Designing a nanobody against a deazaflavin-dependent nitroreductase

The target is a deazaflavin-dependent nitroreductase from Actinomycetes.

Target sequence: MIVHQVGAVTAIAASKAGQPELPGWYHNLRAHPDTTIEVGPDRREVHARIATDAERAALWPGFVAIFPAFDLYQRAIGTRPIPIVILEPR

Starting nanobody, numbered sequentially along the chain: QVQLVESGGGVVQPGRSLRLSCAASGSVSSIDFMGWYRQAPGKQRELVASILIGIDLLNYADSVKGRFTISRDNSKNTMYLQMNSLKPEDTAVYYCYAEVVEGYDIFYPREYDYWGQGTQVTVSS

Backbone model:
């Protein structure tokens, strides 16, 4: 799982490597988008949403910079974009 | 390869508590997601609670929020589900689930899903 921090916002690419399936955690966040993350002793309430196409386009180069294999995964998957999940403070 | 073994199920009266355990063995350092799912007879398997390891994102089904708590003990590679204020509607087989990142090829790792055998929880008067 690759995490990308943009300002106060956390973004996560939802892939099972280059496999056509989406991860189980992605389906869970789609069904139950209001959730909590724990950072050490701190709990933070967040709302999970899927990045828009424009947001994904802006974020994708940052994910590839951290982990270049994401471009290979996207090619292996084909035309379905790997979703980016945005965790916003709530 | 990961093996998941559930324990702690049983028959209890409404309002009581149970604690489920899921012991993970094998390639446990590669687990990046764990969760509890349940399936009642004639129903589809549904999420109960889960944790996305790394950022420790906790996710609960609405029907269990405030009553159930997921946790894990990294030193024992064990995930727990504390189930309080149990209701007859919680009757189901509870399954432990994990997603694991394993490198088959150094350039193309794969993610694999592992399920436990399930443990029965029955809440009846």
């Amino acid at each position: 799982m690759i995490v990308h921090q943009v300002g106060a916002v956390t973004a996560i690419a939802a892939s099972k490597a280059g496999q056509p399936e989406l991860p189980g955690w992605y389906h869970n966040l789609r069904a139950h988008p209001d959730t909590t993350i724990e950072v050490g002793p701190d709990r933070r309430e967040v709302h999970a949403r899927i990045a828009t196409d424009a947001e994904r386009a802006a974020l994708w180069p940052g994910f590839v910079a951290i982990f270049p294999a994401f471009d290979l995964y996207q090619r292996a998957i084909g035309t379905r974009p790997i979703p980016i999940v945005i965790l916003e403070p709530r | 390869q990961v093996q998941l073994v559930e324990s702690g199920g049983g028959v209890v009266q409404p309002g009581r508590s149970l604690r489920l355990s899921c012991a993970a063995s094998g390639s446990v350092s590669s687990i990046d997601f764990m969760g509890w799912y349940r399936q009642a007879p004639g129903k589809q398997r549904e999420l109960v609670a889960s944790i996305l390891i790394g950022i420790d994102l906790l996710n609960y089904a609405d029907s269990v929020k405030g009553r159930f708590t997921i946790s894990r003990d990294n030193s024992k590679n064990t995930m727990y589900l504390q189930m309080n204020s149990l209701k007859p509607e919680d009757t189901a087989v509870y399954y432990c689930y994990a997603e694991v990142v394993e490198g088959y090829d150094i350039f193309y790792p794969r993610e694999y899903d592992y399920w436990g055998q399930g443990t029965q929880v029955t809440v009846s008067s």

All structures and binding outcomes here are computed predictions, and none comes from an experiment.

Round 1 combines L57V and L58S in the binder's CDR2. L57 nestles among target L29, T35, I37 and L87, while L58 rests against E38 and hydrogen-bonds through its backbone to T35 and T36. The double mutant is expected to be a much weaker binder than its parent, the starting design. It cannot be placed reliably on the target. Shortening both leucines probably removes nonpolar support for the pairing with the target's strand, though their separate effects are unknown.

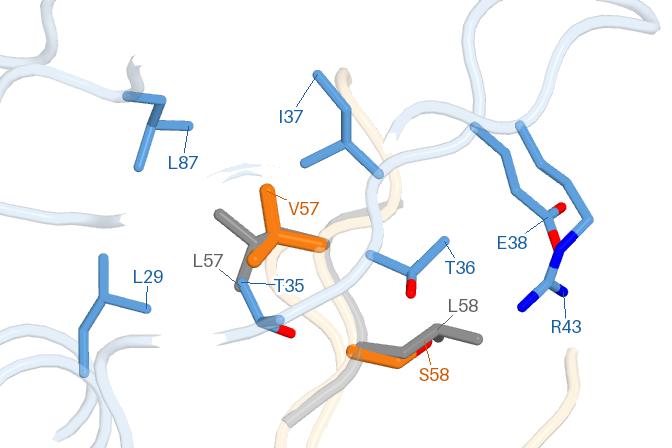
L57V and L58S near target L29, T35, T36, I37, E38 and L87, with old side chains gray, new ones orange and target residues blue. These views use one predicted model apiece and draw its polar contacts as dashes; only those that persist from model to model count as bonds in the text.

Round 2 tries L57Y alone, replacing the leucine that lies between the target's helical L29 and its strand residues. This is predicted to weaken binding greatly. No dependable binding mode emerges, perhaps because a long, rigid phenol does not fit the space that leucine occupies.

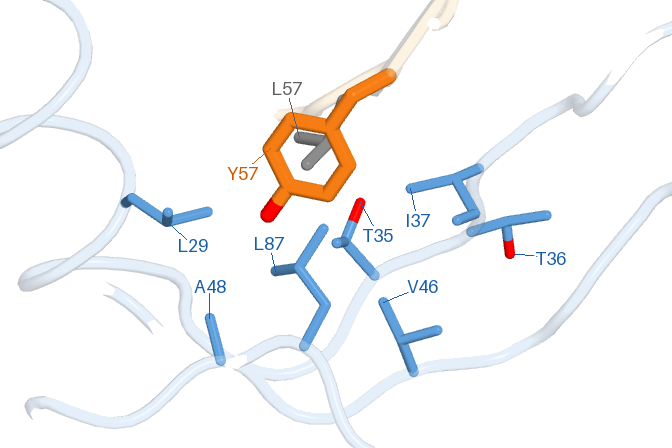
L57Y with target L29, T35, I37 and L87.

In round 3, L57G removes that same side chain from among target L29, T35, I37 and L87. By the score, the result is far inferior. The position of the binder is again uncertain. Glycine would leave the hydrophobic patch uncovered and loosen the backbone, so the site seems to need filling with the right shape.

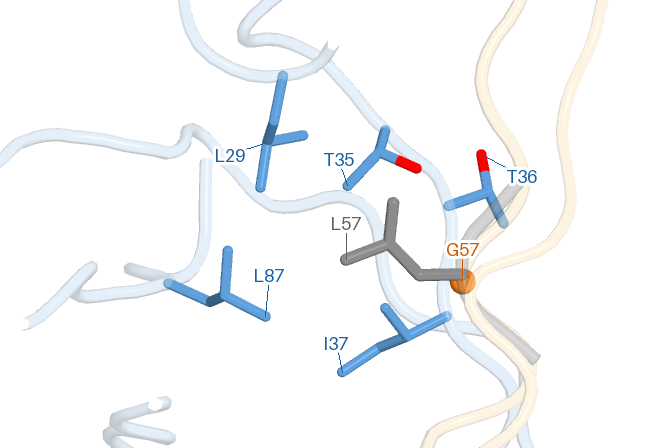
L57G with target L29, T35, I37 and L87.

Round 4 moves to CDR3 with E99Y, at a glutamate that hydrogen-bonds to the backbone of target G24. The mutation is predicted to be very harmful. With no trustworthy complex to inspect, I can only infer that a bulky ring is a poor substitute for a carboxylate accepting a bond from a backbone amide.

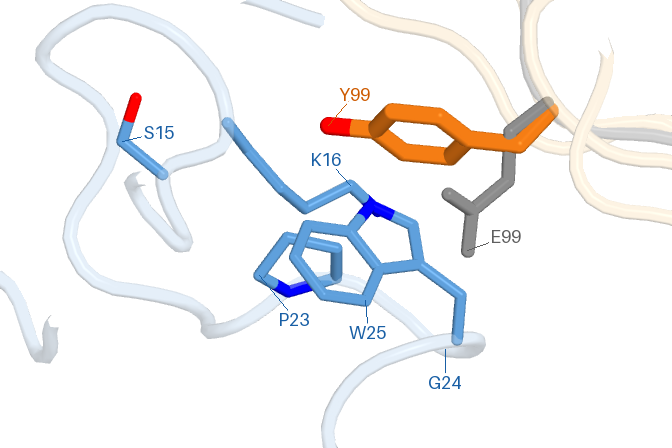
E99Y with target K16, P23, G24 and W25.

Round 5 makes E111Y, also in CDR3, where the glutamate leans on target K16 and its backbone bonds to Q19. This variant is expected to be a stronger binder and becomes the parent. Y111 keeps both interactions and adds target A17. Elsewhere, binder P109 reaches A17, F33 meets G24 and S50 bonds to N28, while I55 leaves target V3. The ring probably offers the target's loop a broader surface to settle against.

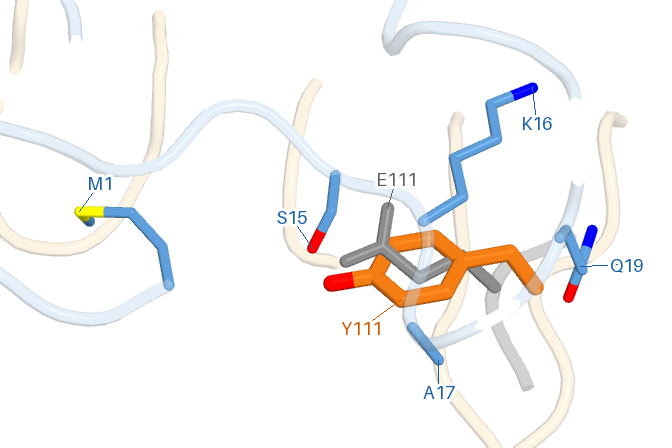
E111Y with target K16, A17 and Q19.

Round 6 tests E99K. In the new parent, E99 touches target K16 and P23, forms a salt bridge with K16 and still bonds to the G24 backbone. Binding is predicted to weaken sharply, and the model finds no convincing arrangement. Lysine cannot accept that hydrogen bond and would bring positive charge close to K16. Like the tyrosine result, this points to a need for the carboxylate.

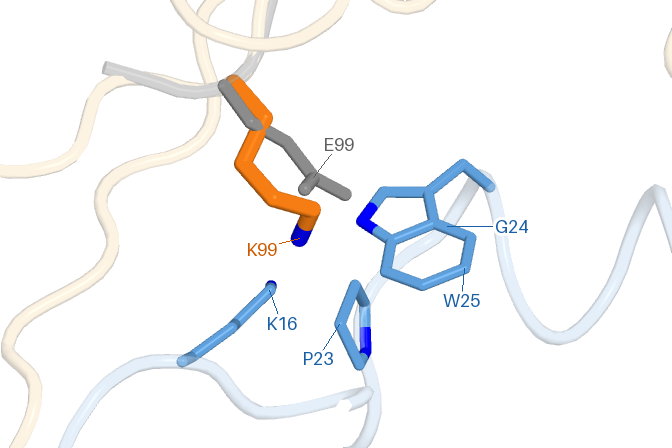
E99K with target K16, P23, G24 and W25.

Round 7 pairs Y111H with D113L. The binder's Y111 covers target K16 and A17 and bonds through its backbone to Q19, and D113 makes a salt bridge with K16. Together the mutations are predicted to be very harmful, leaving the docking unresolved. A smaller ring and a missing charge could both loosen the hold on K16, and this round cannot separate them.

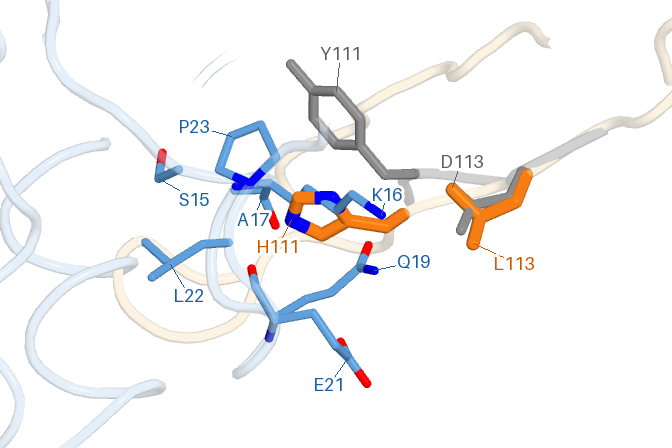
Y111H and D113L with target K16, A17, Q19 and P23.

Round 8 introduces D56G in CDR2, at a residue joined to target E38 by a hydrogen bond between backbones. The mutation is predicted to strengthen binding and is carried forward. Glycine preserves that bond, although neighboring L57 slips away from target L87. In the starting model the aspartate sits close to the like charge of E38, so relief of repulsion is a plausible explanation. Glycine's backbone freedom may also help.

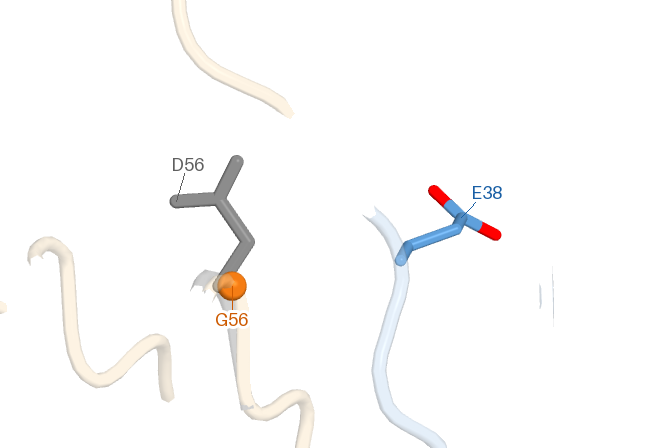
D56G beside target E38.

Round 9 combines D32A in CDR1 with L57I. D32 only grazes target M1, and L57 in this parent contacts L29 and T35. The variant is inferior by the score. A32 remains just as peripheral, while I57 keeps L29 and trades T35 for L87. I suspect that isoleucine's branching near the backbone fits less well, in line with the other replacements at 57, but D32A may contribute.

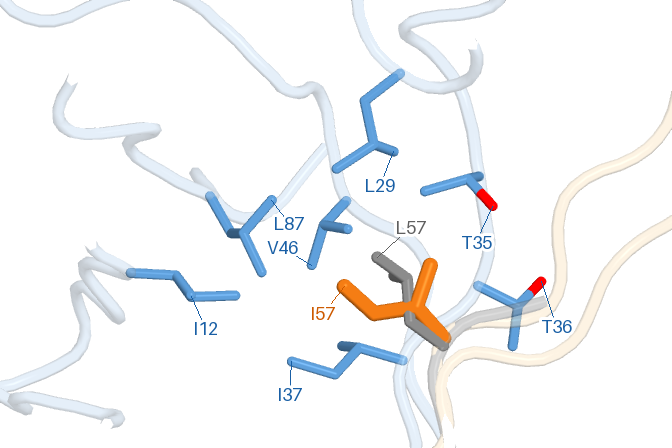
L57I with target L29, T35, I37 and L87.

Round 10 changes two CDR1 residues, D32Q and F33Y. D32 brushes target M1, and F33 lies against G24 and W25 in the target's helix. The pair is predicted to be helpful, and this design takes over as parent. Q32 has no persistent partner, whereas Y33 stays on W25 and hydrogen-bonds to N28. Binder E99 gains contact with G24 and a bond to the W25 backbone, and N59 shifts from target N28 to L29. Binder S50 loses its bond to N28, and I55 leaves M1. The new hydroxyl is an attractive explanation, though this round alone cannot assign credit.

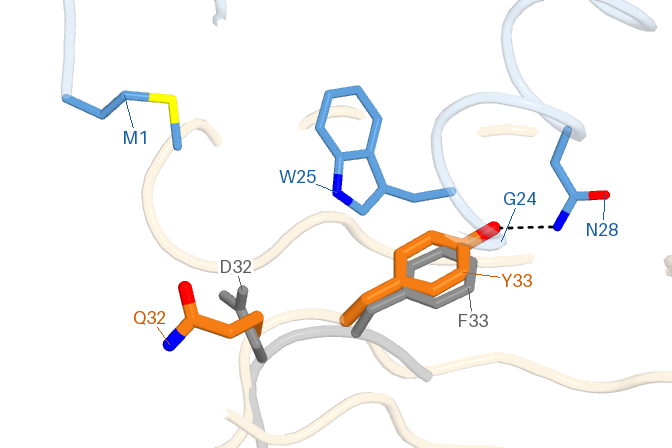
F33Y and D32Q with target M1, G24, W25 and N28.

Round 11 brings together F107L and Y111D in CDR3. F107 spreads over the target's helical P68, A69 and L72, while Y111 now contacts K16 and P23 and retains its backbone bond to Q19. We expect a weaker binder from this combination. L107 reaches only L72, and D111 keeps K16 and Q19 but loses P23. Binder I106 also gives up its backbone bond to target Y73, and P109 leaves A17. Lost aromatic surface at either position could be responsible.

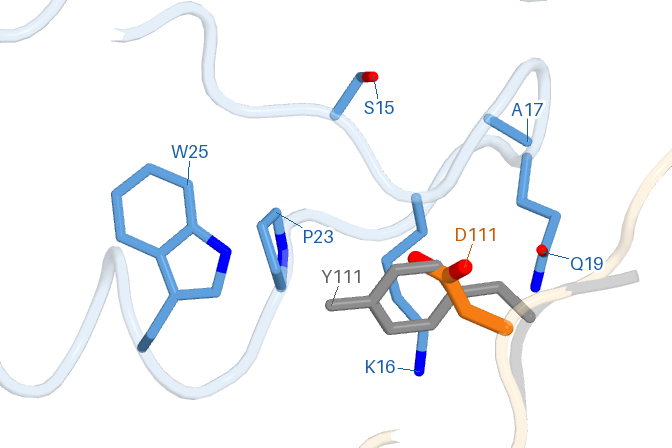
Y111D with target K16, A17, Q19 and P23.

Round 12 makes F107Q alone, putting a polar side chain where the ring covers target P68, A69 and L72. The change is predicted to be harmless, with no clear gain either, so the parent stays. Q107 merely skims L72, and the I106 bond to Y73 and the P109 contact with A17 disappear again. These interactions apparently matter less than the structure suggests.

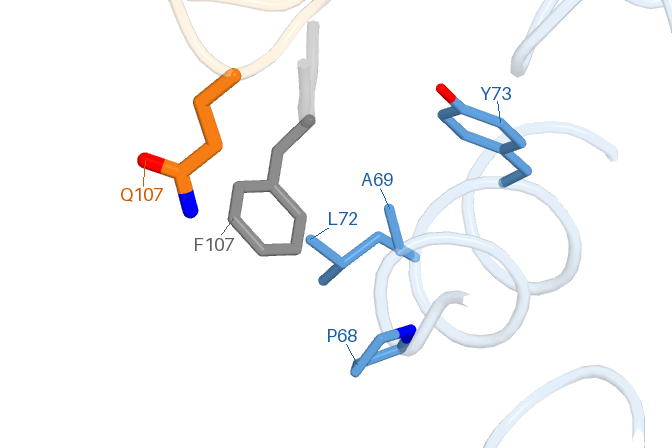
F107Q with target P68, A69, L72 and Y73.

Round 13 uses F107G to remove the side chain facing target P68, A69 and L72 altogether. Predicted binding is essentially unchanged, and the parent is retained. G107 makes no lasting contact and the same I106 and P109 interactions go, though binder Y104 now meets target F67. This part of CDR3 seems adaptable, which shifts suspicion for round 11 toward Y111D.

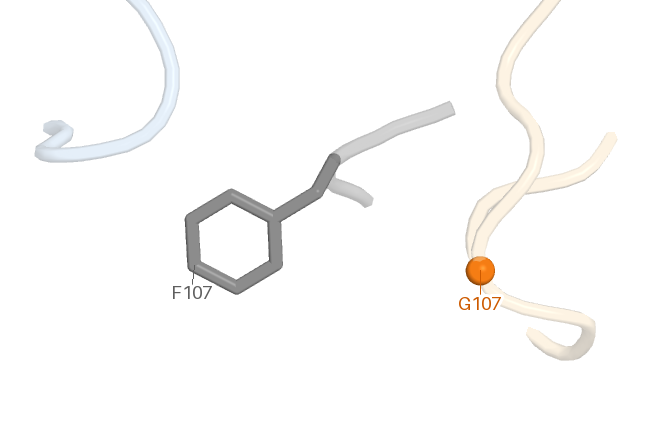
F107G, shown with the earlier binder superposed and no target residues drawn.

Round 14 is the reversion Y33F, which keeps Q32 and deletes the hydroxyl from a ring that touches target W25 and bonds to N28. It is predicted to weaken binding. F33 contacts G24 and W25 without the N28 bond, and E99 loses the interactions it gained in round 10. Binder N59 returns from L29 to N28, and Y111 regains A17. This isolates a benefit from the hydroxyl, probably through its own bond and better seating of E99. The value of Q32 remains unknown.

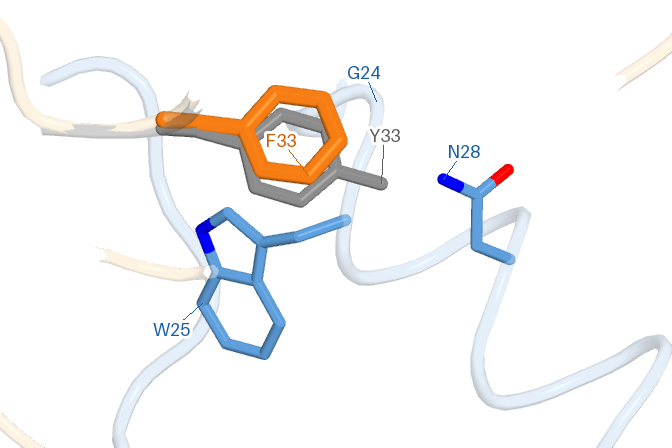
Y33F with target G24, W25 and N28.

Round 15 tries Y111S at the tyrosine that spans target K16 and P23 and bonds to Q19. The serine version is expected to be a weaker binder. It holds K16 and the backbone bond but misses P23. Farther away, binder N59 loses L29 and its bond to T35, and E99 loses some contact with G24. Since the Q19 bond survives, the advantage of tyrosine likely lies in its large ring.

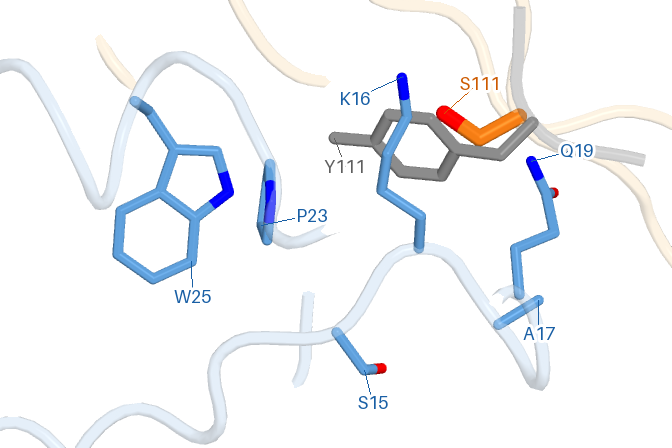
Y111S with target K16, A17, Q19 and P23.

Round 16 replaces two tyrosines through Y33T and Y111I. Y33 engages target W25 and N28, and Y111 engages K16, P23 and Q19. The score makes this design far inferior. T33 scarcely reaches W25 and has no bond to N28, while I111 keeps K16 and Q19 without P23. Binder L57 loses I37, E99 loosens against G24, and N59 moves from L29 to N28. Both mutations probably cost something, given the single changes tested at these positions.

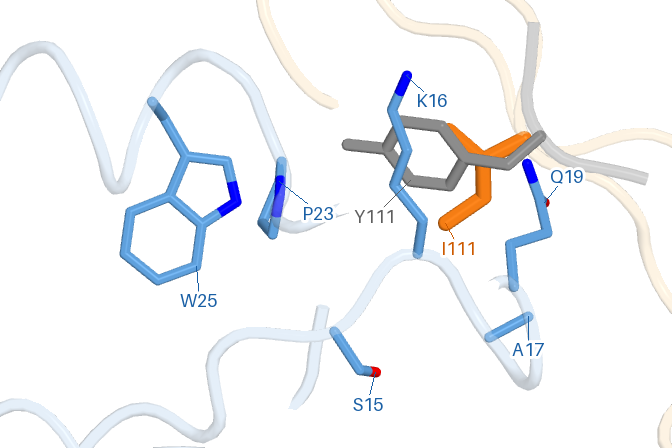
Y111I with target K16, A17, Q19 and P23.

Round 17 tests Y108R, at a CDR3 residue with only a glancing contact to target L72. Arginine is predicted to be harmless but brings no evident benefit, and it is not kept. R108 finds no steady partner, consistent with a position at the margin of the interface.

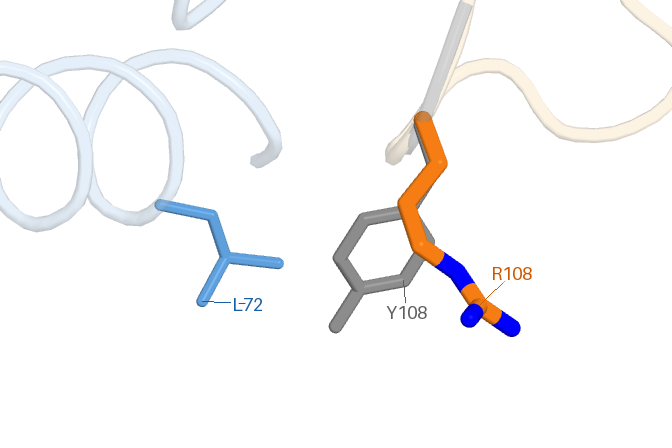
Y108R beside target L72.

The best design overall comes from round 10. It carries D32Q, F33Y, D56G and E111Y and is expected to be a much stronger binder than the starting nanobody, with a confidently modelled interface.

Final sequence: QVQLVESGGGVVQPGRSLRLSCAASGSVSSIQYMGWYRQAPGKQRELVASILIGIGLLNYADSVKGRFTISRDNSKNTMYLQMNSLKPEDTAVYYCYAEVVEGYDIFYPRYYDYWGQGTQVTVSS

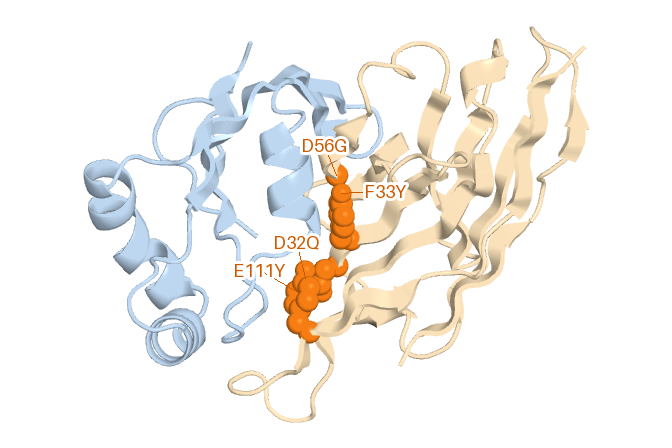
The final complex, with the target pale blue, the binder pale orange and side chains that differ from the start as orange spheres.

Against this target, the predictions favor a CDR2 that pairs its backbone with the strand from T35 to E38, with leucine at binder position 57 filling the patch formed by L29, T35, I37 and L87. Smaller, bulkier and differently branched residues there all appear in poorer designs. Beside target E38, glycine at 56 is preferred to aspartate.

At the target's helix, the models favor tyrosine at binder 33, its ring against W25 and its hydroxyl bonded to N28. They also favor glutamate at 99, accepting bonds from the G24 and W25 backbone, where tyrosine and lysine are best avoided. Along the target's K16 to P23 loop, tyrosine at 111 is preferred to the smaller side chains tried, and the D113 salt bridge to K16 looks worth keeping, although it is never tested alone. Binder positions 107 and 108, near target L72, tolerate the single mutations tried and appear to contribute little to predicted binding.